Side-chain changes in a nanobody against a ketosteroid isomerase-related protein

The target was a ketosteroid isomerase-related protein from Actinomycetes: MTTESSKTLALDFLQHHLASDQWILDNVHDDFEMSYEHDPGTFPRAGMPPLSKANLRSFGETARAIWGTGEGAVRQTPYGLVIAEGDHVAVQVFVTGTTPGGKQLNNRTAFFFEIKDGQVHRVRLHEDTAYIMKNWGDEVEDLDDNRVE

The starting nanobody, numbered sequentially like the target, was: DVQLVESGGGLVQPGGSLRLSCAASGRTSDIFVTGWFRQAPGKAREFVVAILNGVTITDAVSLEGRFTISRDNAKNTVYLQINSLRPEDTAVYYCASPVKKLPFFVNFPESMDYWGQGTLVTVSS

Structure prediction before any mutation:
């Protein structure tokens, strides 16, 4: 796998994995793991088990359930450097979305990829934890209560 | 607090069907996602399916088409329809929900705060 091919696959992951289960089936390694690279004592998502390939699909379904698939859907946009060495890629990613209730997600992140056998094998995610904990700690209250009695 | 009570389990023959129910009571306004998990003898508890805002959440392709989840908001009850039952579906089935906050990891037992006592499904060979 060339460095440029690894970059392309990592960027394709950002564009497709929340939108397409078929893309995941075709391009994500069966031994896939995705994890949050933070202290679980201060950032509870980091205490969860790593996402497997199957979990990645359910994560995408959840994101679509929260943000929908229209104009407010979650988008993962490279905004800074895309750096690669061999089968490793690091990219700064702007994660945005608007819930049906109008709440905006504006999360600046860094994604670290490992590529294996032409497929995405590992993803390590760093989030703006202060932003997430401050603004999304009570996201249930912002999901549009018209769908819950 | 929230209480979850499963019902509808029993003994069925292969190819049969069951409808499981998960009735919620107490502070049910705090429930936005309800999931079904199952645990076969000697196995780890595994995710089956969840429902969030009318959307079905699943991470198991082999279960697609046989398991259908739905919610009756007026009764605060979630149903799991299981069709074409197989001996490997034998397990205790649990419903579960997180407290207030919507976890991004609905398919992990660690995300759940309320659990029912379980209902046994036995598929005789």
């Amino acid at each position: 796998m060339t460095t440029e091919s690894s970059k392309t696959l990592a960027l394709d992951f950002l564009q497709h994995h929340l939108a397409s289960d078929q893309w995941i089936l075709d391009n994500v390694h069966d031994d896939f793991e995705m994890s949050y690279e933070h202290d679980p004592g201060t950032f509870p998502r980091a205490g969860m088990p790593p996402l497997s390939k199957a979990n990645l699909r359910s994560f995408g379904e959840t994101a679509r359930a929260i943000w929908g698939t229209g104009e407010g859907a979650v988008r993962q946009t490279p905004y800074g450097l895309v750096i690669a060495e061999g089968d490793h890629v690091a990219v700064q990613v702007f994660v945005t979305g608007t819930t049906p209730g109008g709440k905006q997600l504006n999360n600046r992140t860094a994604f670290f990829f490992e590529i294996k056998d032409g497929q995405v094998h590992r993803v390590r995610l760093h989030e703006d934890t202060a932003y997430i904990m401050k603004n999304w700690g009570d996201e249930v209250e912002d999901l549009d209560d018209n769908r819950v009695e | 607090d929230v209480q979850l009570v499963e019902s509808g389990g029993g003994l069925v023959q292969p190819g049969g069907s069951l409808r499981l129910s998960c009735a919620a009571s107490g502070r049910t306004s705090d429930i936005f996602v309800t999931g079904w998990f199952r645990q076969a003898p000697g196995k780890a508890r595994e995710f089956v399916v969840a429902i969030l805002n009318g959307v079905t959440i699943t991470d198991a392709v082999s279960l697609e088409g046989r398991f259908t989840i739905s919610r009756d908001n007026a009764k605060n009850t979630v149903y799991l329809q299981i069709n074409s039952l197989r001996p490997e579906d034998t397990a205790v089935y649990y419903c579960a929900s997180p407290v207030k906050k919507l976890p991004f990891f609905v398919n992990f037992p660690e995300s759940m705060d309320y659990w029912g006592q379980g209902t046994l499904v036995t598929v005789s060979s």

All structures and binding effects described here were computed, not measured.

The first variant was Phe105Ile + Ser111Asp, in the binder's CDR3. Phe105 had lain against the target's Tyr36, Arg45, Met48, Leu51 and Phe59, while Ser111 grazed Met48. For this binder, the pair was predicted to hinder binding. No reliable pose emerged; isoleucine may have fitted poorly, or aspartate may have been unwelcome beside methionine.

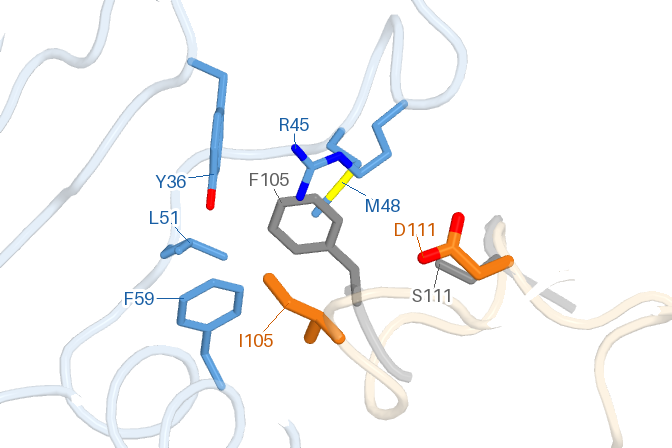
Phe105Ile + Ser111Asp near the target's Tyr36, Met48 and Phe59, with old side chains gray, new ones orange and target residues blue. The close-ups each come from a single predicted structure, whose polar contacts are dashed; some don't hold up in repeat predictions, and the text doesn't count them.

Thr56Ser + Asp59Pro changed CDR2, where Thr56 had brushed the target's Glu61, and Asp59 had touched Ala54 and hydrogen-bonded to Asn55. The variant was expected to grip more loosely than the starting design. Its placement was uncertain, but proline's ring could have strained the backbone.

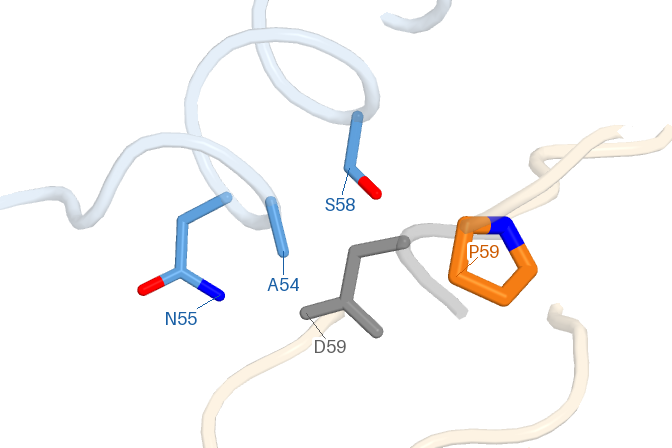
Asp59Pro beside the target's Ala54, Asn55 and Ser58.

Thr56Val + Phe108Val altered that same threonine and a CDR3 ring resting on the target's Met48, Pro49, Leu51 and Asn55. Predicted affinity declined. The model settled on no dependable pose; valine was perhaps too short to cover this largely nonpolar patch.

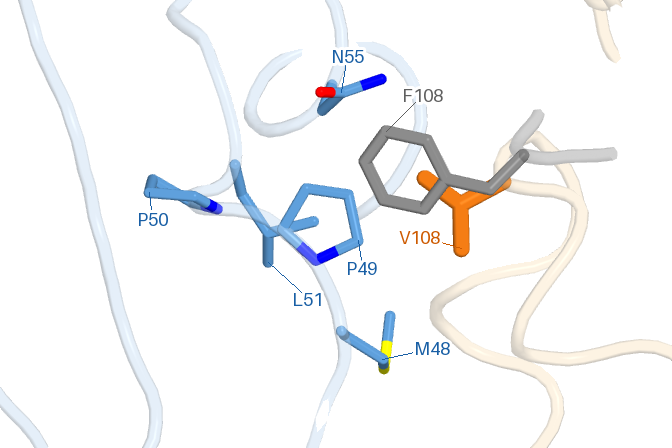
Phe108Val with the target's Met48, Pro49, Leu51 and Asn55.

In Phe104Leu + Ser111Asp, the replaced CDR3 ring had contacted the target's Phe59, Ile66 and Trp67, and the serine had skimmed Met48. These changes hindered modelled binding and left the pose unresolved. Lost aromatic contact was one plausible cause, and the added charge another.

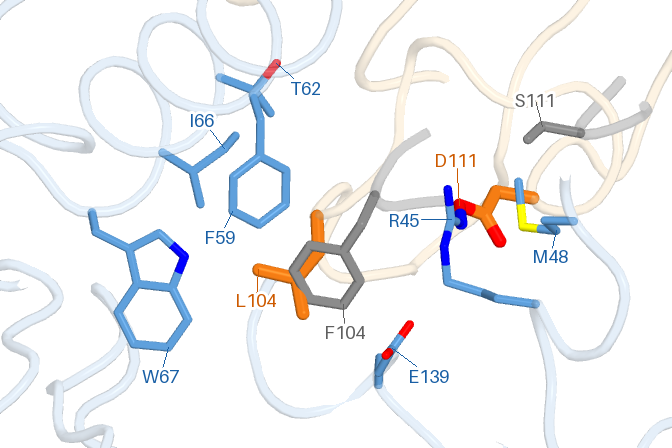
Phe104Leu + Ser111Asp among the target's Met48, Phe59, Ile66 and Trp67.

Lys101Ser + Ser111Leu replaced CDR3 residues that only grazed the target, the lysine at Asp138 and Val140 and the serine at Met48. The predicted grip was looser than at the start. No trustworthy pose was found, though removing a positive charge near aspartate may have mattered.

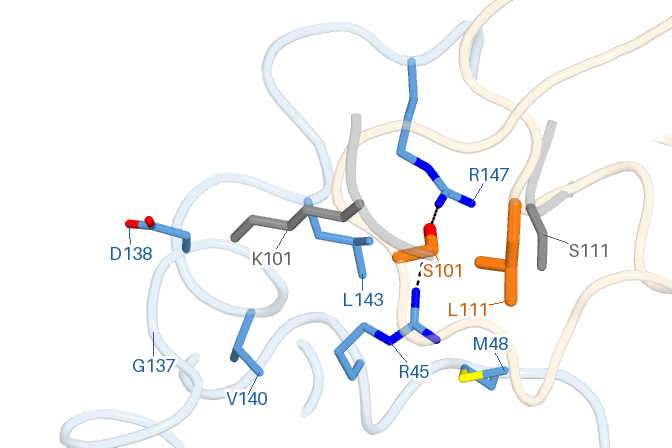
Lys101Ser + Ser111Leu near the target's Met48, Asp138 and Val140.

Asp30Ser + Thr58Ser + Asn107Trp spanned all three CDRs. Asp30 had no steady contact, Thr58 made a backbone hydrogen bond to the target's Glu61, and Asn107 touched the target's Asn55 and hydrogen-bonded to its Ser58. Predicted affinity improved greatly, and this variant became the current lead. Ser30 brushed the target's Leu143, the Glu61 bond persisted, and Trp107 hydrogen-bonded to Thr62. The binder shifted, bringing its Leu52 onto the target's Ile66, its Pro103 onto Trp136, and its Phe104 from Ile66 and Trp67 to the target's Leu105. Tryptophan's bulky, hydrogen-bonding ring may have encouraged this seating, but its effect was not isolated.

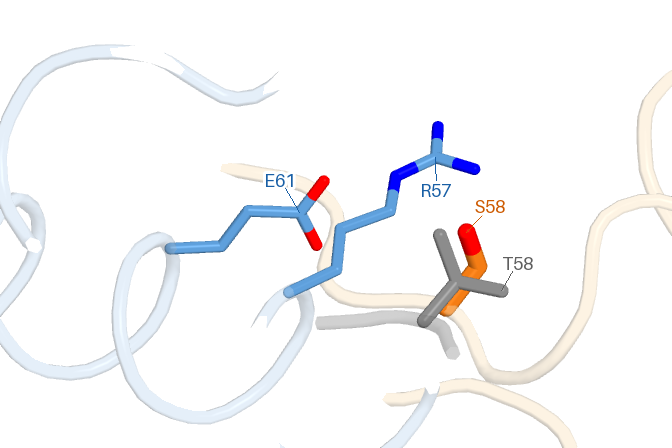
Thr58Ser beside the target's Arg57 and Glu61.

Leu102Tyr + Phe105Leu followed in CDR3, where Leu102 lay against the target's Trp136 and Phe105 now met Thr62. The pair was predicted to help binding and was carried forward. Tyr102 reached the target's Arg45 and Gly137, the binder's Leu105 kept the Thr62 contact, and its Asp59 regained a hydrogen bond to Asn55. Leucine apparently sufficed beside the small threonine.

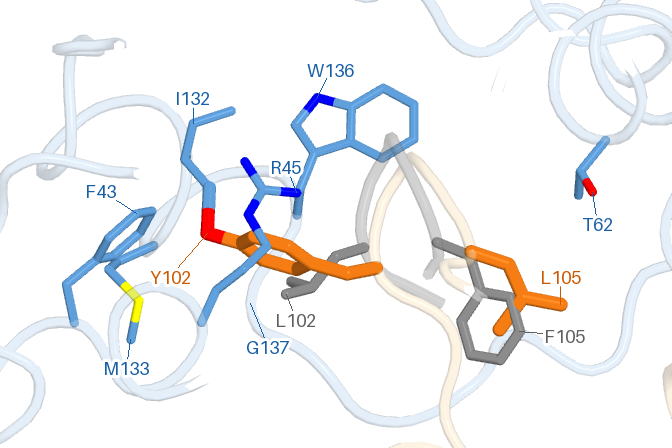
Leu102Tyr + Phe105Leu with the target's Arg45, Thr62, Trp136 and Gly137.

Trp107Asn + Ser111Tyr exchanged the residue bonded to the target's Thr62 and the one grazing Met48. The variant was expected to hold far more loosely than the current lead. Asn107 rested against the target's Ser58 and Tyr111 against Met48, but the binder moved: its Pro103 lost Trp136 and a backbone hydrogen bond to Trp67, and its Phe104 left Val74. This suggested that tryptophan supported the pose, although tyrosine could also have disturbed it.

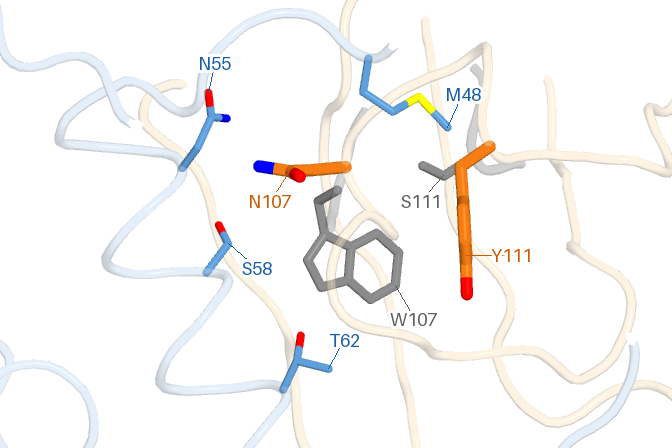
Trp107Asn + Ser111Tyr near the target's Met48, Ser58 and Thr62.

Val33Phe + Asn53Tyr changed a CDR1 residue without steady contact and a CDR2 residue hydrogen-bonded to the backbone of the target's Ala65. Computed affinity fell sharply. Phe33 found no partner, and Tyr53 merely skimmed the target's Ala65, Ile66 and Val148. The binder's Pro103 and Phe104 lost the same contacts as in the previous variant, so the added bulk may have displaced it.

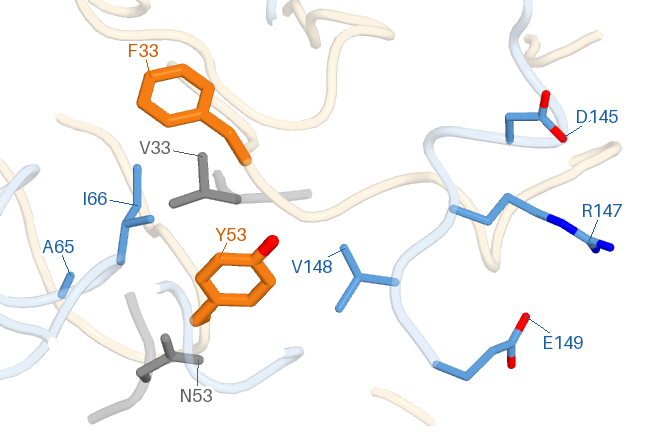
Val33Phe + Asn53Tyr with the target's Ala65, Ile66 and Val148.

Ser58Thr + Tyr102Leu restored two starting residues, replacing the serine bonded to the target's Glu61 and the tyrosine against Arg45 and Gly137. The pair was roughly binding-neutral in the prediction, and the current lead stayed. Thr58 kept the backbone bond, while Leu102 only brushed the target's Arg45 and Trp136. Unless their effects cancelled, neither serine nor tyrosine was essential at this stage.

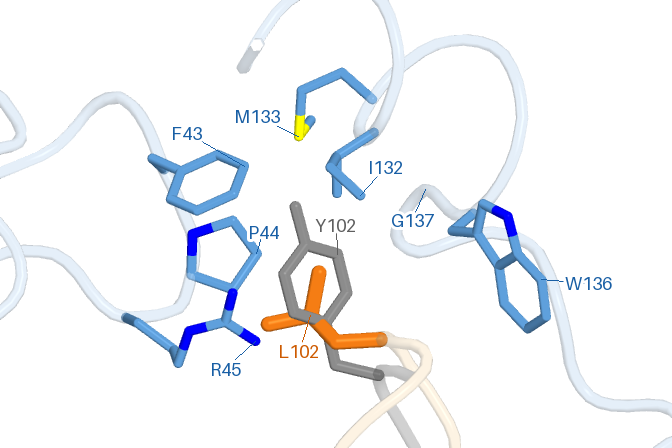
Tyr102Leu near the target's Arg45, Trp136 and Gly137.

Next came Asp59Ile + Phe108His + Ser111Met. Asp59 had touched the target's Ala54 and hydrogen-bonded to its Asn55 and Ser58; Phe108 covered the patch around Met48, which Ser111 grazed. The modelled grip was looser than the current lead's. In a shifted pose, Ile59 retained only Ala54, His108 only Pro49, and Met111 leaned on Met48. The smaller, more polar histidine probably covered that patch less well.

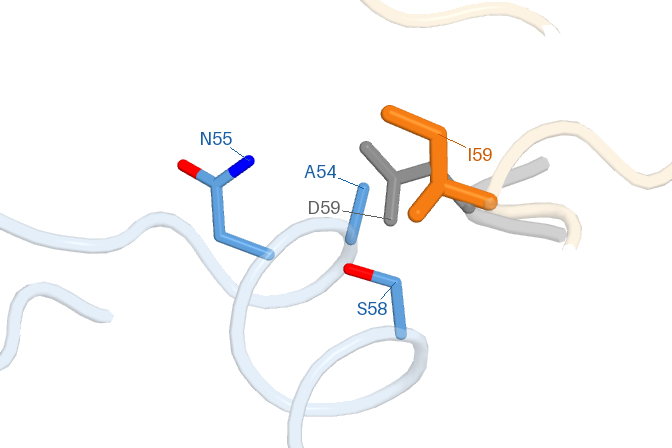
Asp59Ile beside the target's Ala54, Asn55 and Ser58.

Asp59Gly + Lys100Arg replaced the same hydrogen-bonding aspartate and a CDR3 lysine lying against the target's Val140. Predicted affinity improved, making this the current lead. Arg100 formed a salt bridge with the target's Asp138 and hydrogen-bonded to its backbone, a pairing suited to arginine's broad, charged tip. Gly59 made no steady contact, but the binder's framework Leu63 reached the target's Arg57. The new salt bridge, or the room left by glycine, may have outweighed the lost hydrogen bonds.

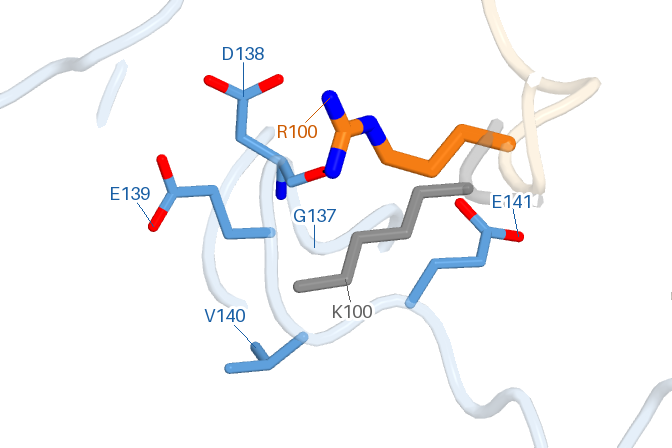
Lys100Arg with the target's Asp138, Glu139 and Val140.

In Ser58Thr + Tyr102Lys + Phe104Ile, the serine had bonded to the target's Glu61. Tyr102 by now nestled among the target's Ile66, Trp67, Thr99 and Trp136, and Phe104 among its Phe59, Val74 and Leu105. The changes were predicted to hinder binding. Thr58 added hydrogen bonds, but Lys102 and Ile104 made only glancing contacts, and the shifted binder lost Pro103's bond to the target's Trp67. Extra polar contacts seemingly could not replace the rings' hydrophobic packing.

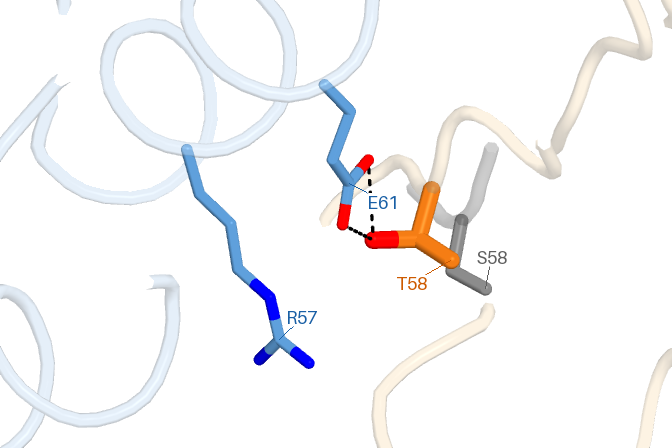
Ser58Thr next to the target's Arg57 and Glu61.

Gly59Gln + Tyr102Val + Glu110Phe altered the contact-free glycine, that nestled tyrosine and a CDR3 glutamate grazing the target's Pro49. The expected grip was much looser than the current lead's. Without a credible pose the cause stayed unclear, though valine offered far less surface than tyrosine.

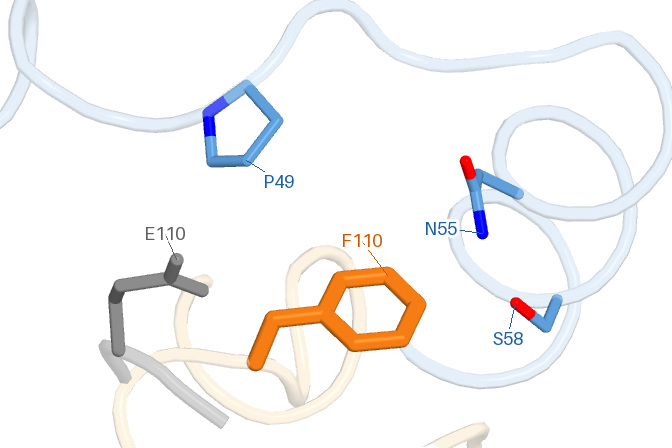
Glu110Phe, laid onto the earlier design's pose, near the target's Pro49, Asn55 and Ser58.

Asn53Arg + Phe104Leu replaced the asparagine bonded to the target's Ala65 and the ring against its Phe59, Val74 and Leu105. Computed affinity declined. The binder shifted, with Arg53 hydrogen-bonding to the backbone of the target's Ala65, Ile66 and Leu143. Leu104 made a backbone bond to Arg45 and touched Phe59 and Trp67, but missed the target's Val74 and Leu105, perhaps because it filled the ring's space incompletely.

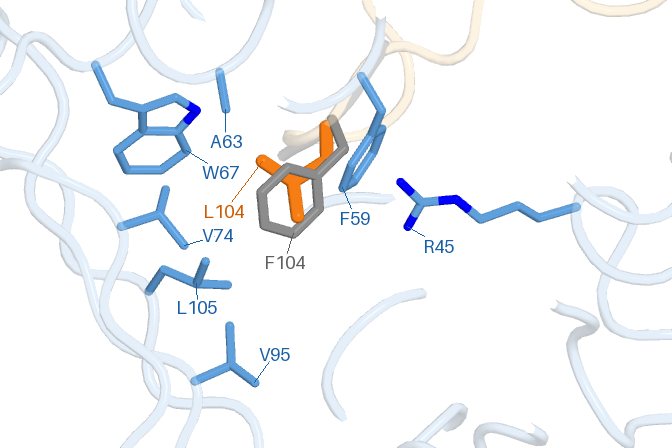
Phe104Leu among the target's Arg45, Phe59, Trp67, Val74 and Leu105.

Gly59Asp + Phe104Leu changed that same ring and the glycine that lacked steady contact. The pair was predicted to hinder binding severely. In the shifted pose, Asp59 touched the target's Ala54 without regaining its hydrogen bonds, and the binder's Leu63 left Arg57. Leu104 kept Phe59 and bonded through its backbone to Arg45. The steeper drop than in the previous variant hinted that glycine now suited position 59 better, although that variant also carried Arg53.

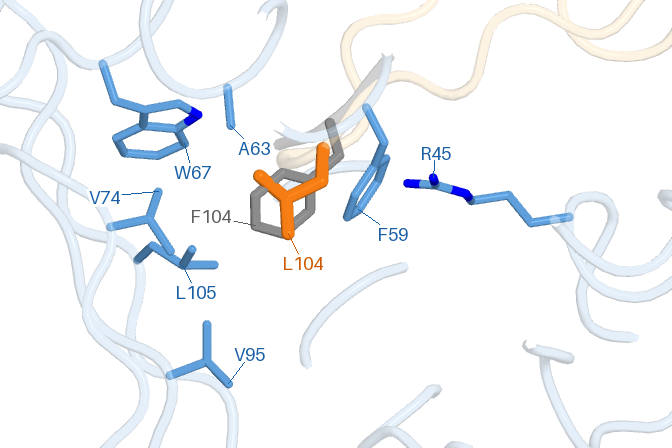
Phe104Leu with the target's Arg45, Phe59, Val74 and Leu105.

The best design overall carried Asp30Ser + Thr58Ser + Asp59Gly + Lys100Arg + Leu102Tyr + Phe105Leu + Asn107Trp. It was predicted to bind far better than the start, with a confidently modelled interface, and its sequence was: DVQLVESGGGLVQPGGSLRLSCAASGRTSSIFVTGWFRQAPGKAREFVVAILNGVTISGAVSLEGRFTISRDNAKNTVYLQINSLRPEDTAVYYCASPVRKYPFLVWFPESMDYWGQGTLVTVSS

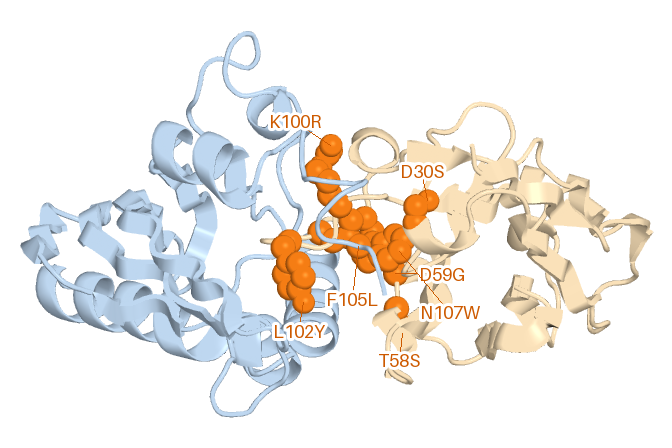
The final complex, with the target pale blue, the binder pale orange and side chains differing from the start as orange spheres.

The predictions favored a binder with large CDR3 rings: Phe104 against the target's Phe59, Val74 and Leu105, Phe108 over Met48, Pro49 and Leu51, and Trp107 hydrogen-bonded to Thr62. The binder's Pro103 met the target's Trp67 and Trp136, as did Tyr102, although leucine had served about as well at 102 earlier. Arginine suited position 100, opposite the target's Asp138, and leucine sufficed at 105. In CDR2, the favored arrangement had Asn53 bonded to the backbone of the target's Ala65, serine or threonine at 58 beside Glu61, and glycine at 59.

The predictions disfavored variants that shrank the rings at binder positions 104, 107 or 108, enlarged 53, placed lysine or valine at 102, or replaced Ser111. Because changes always came in groups, these preferences remained inferences about individual positions.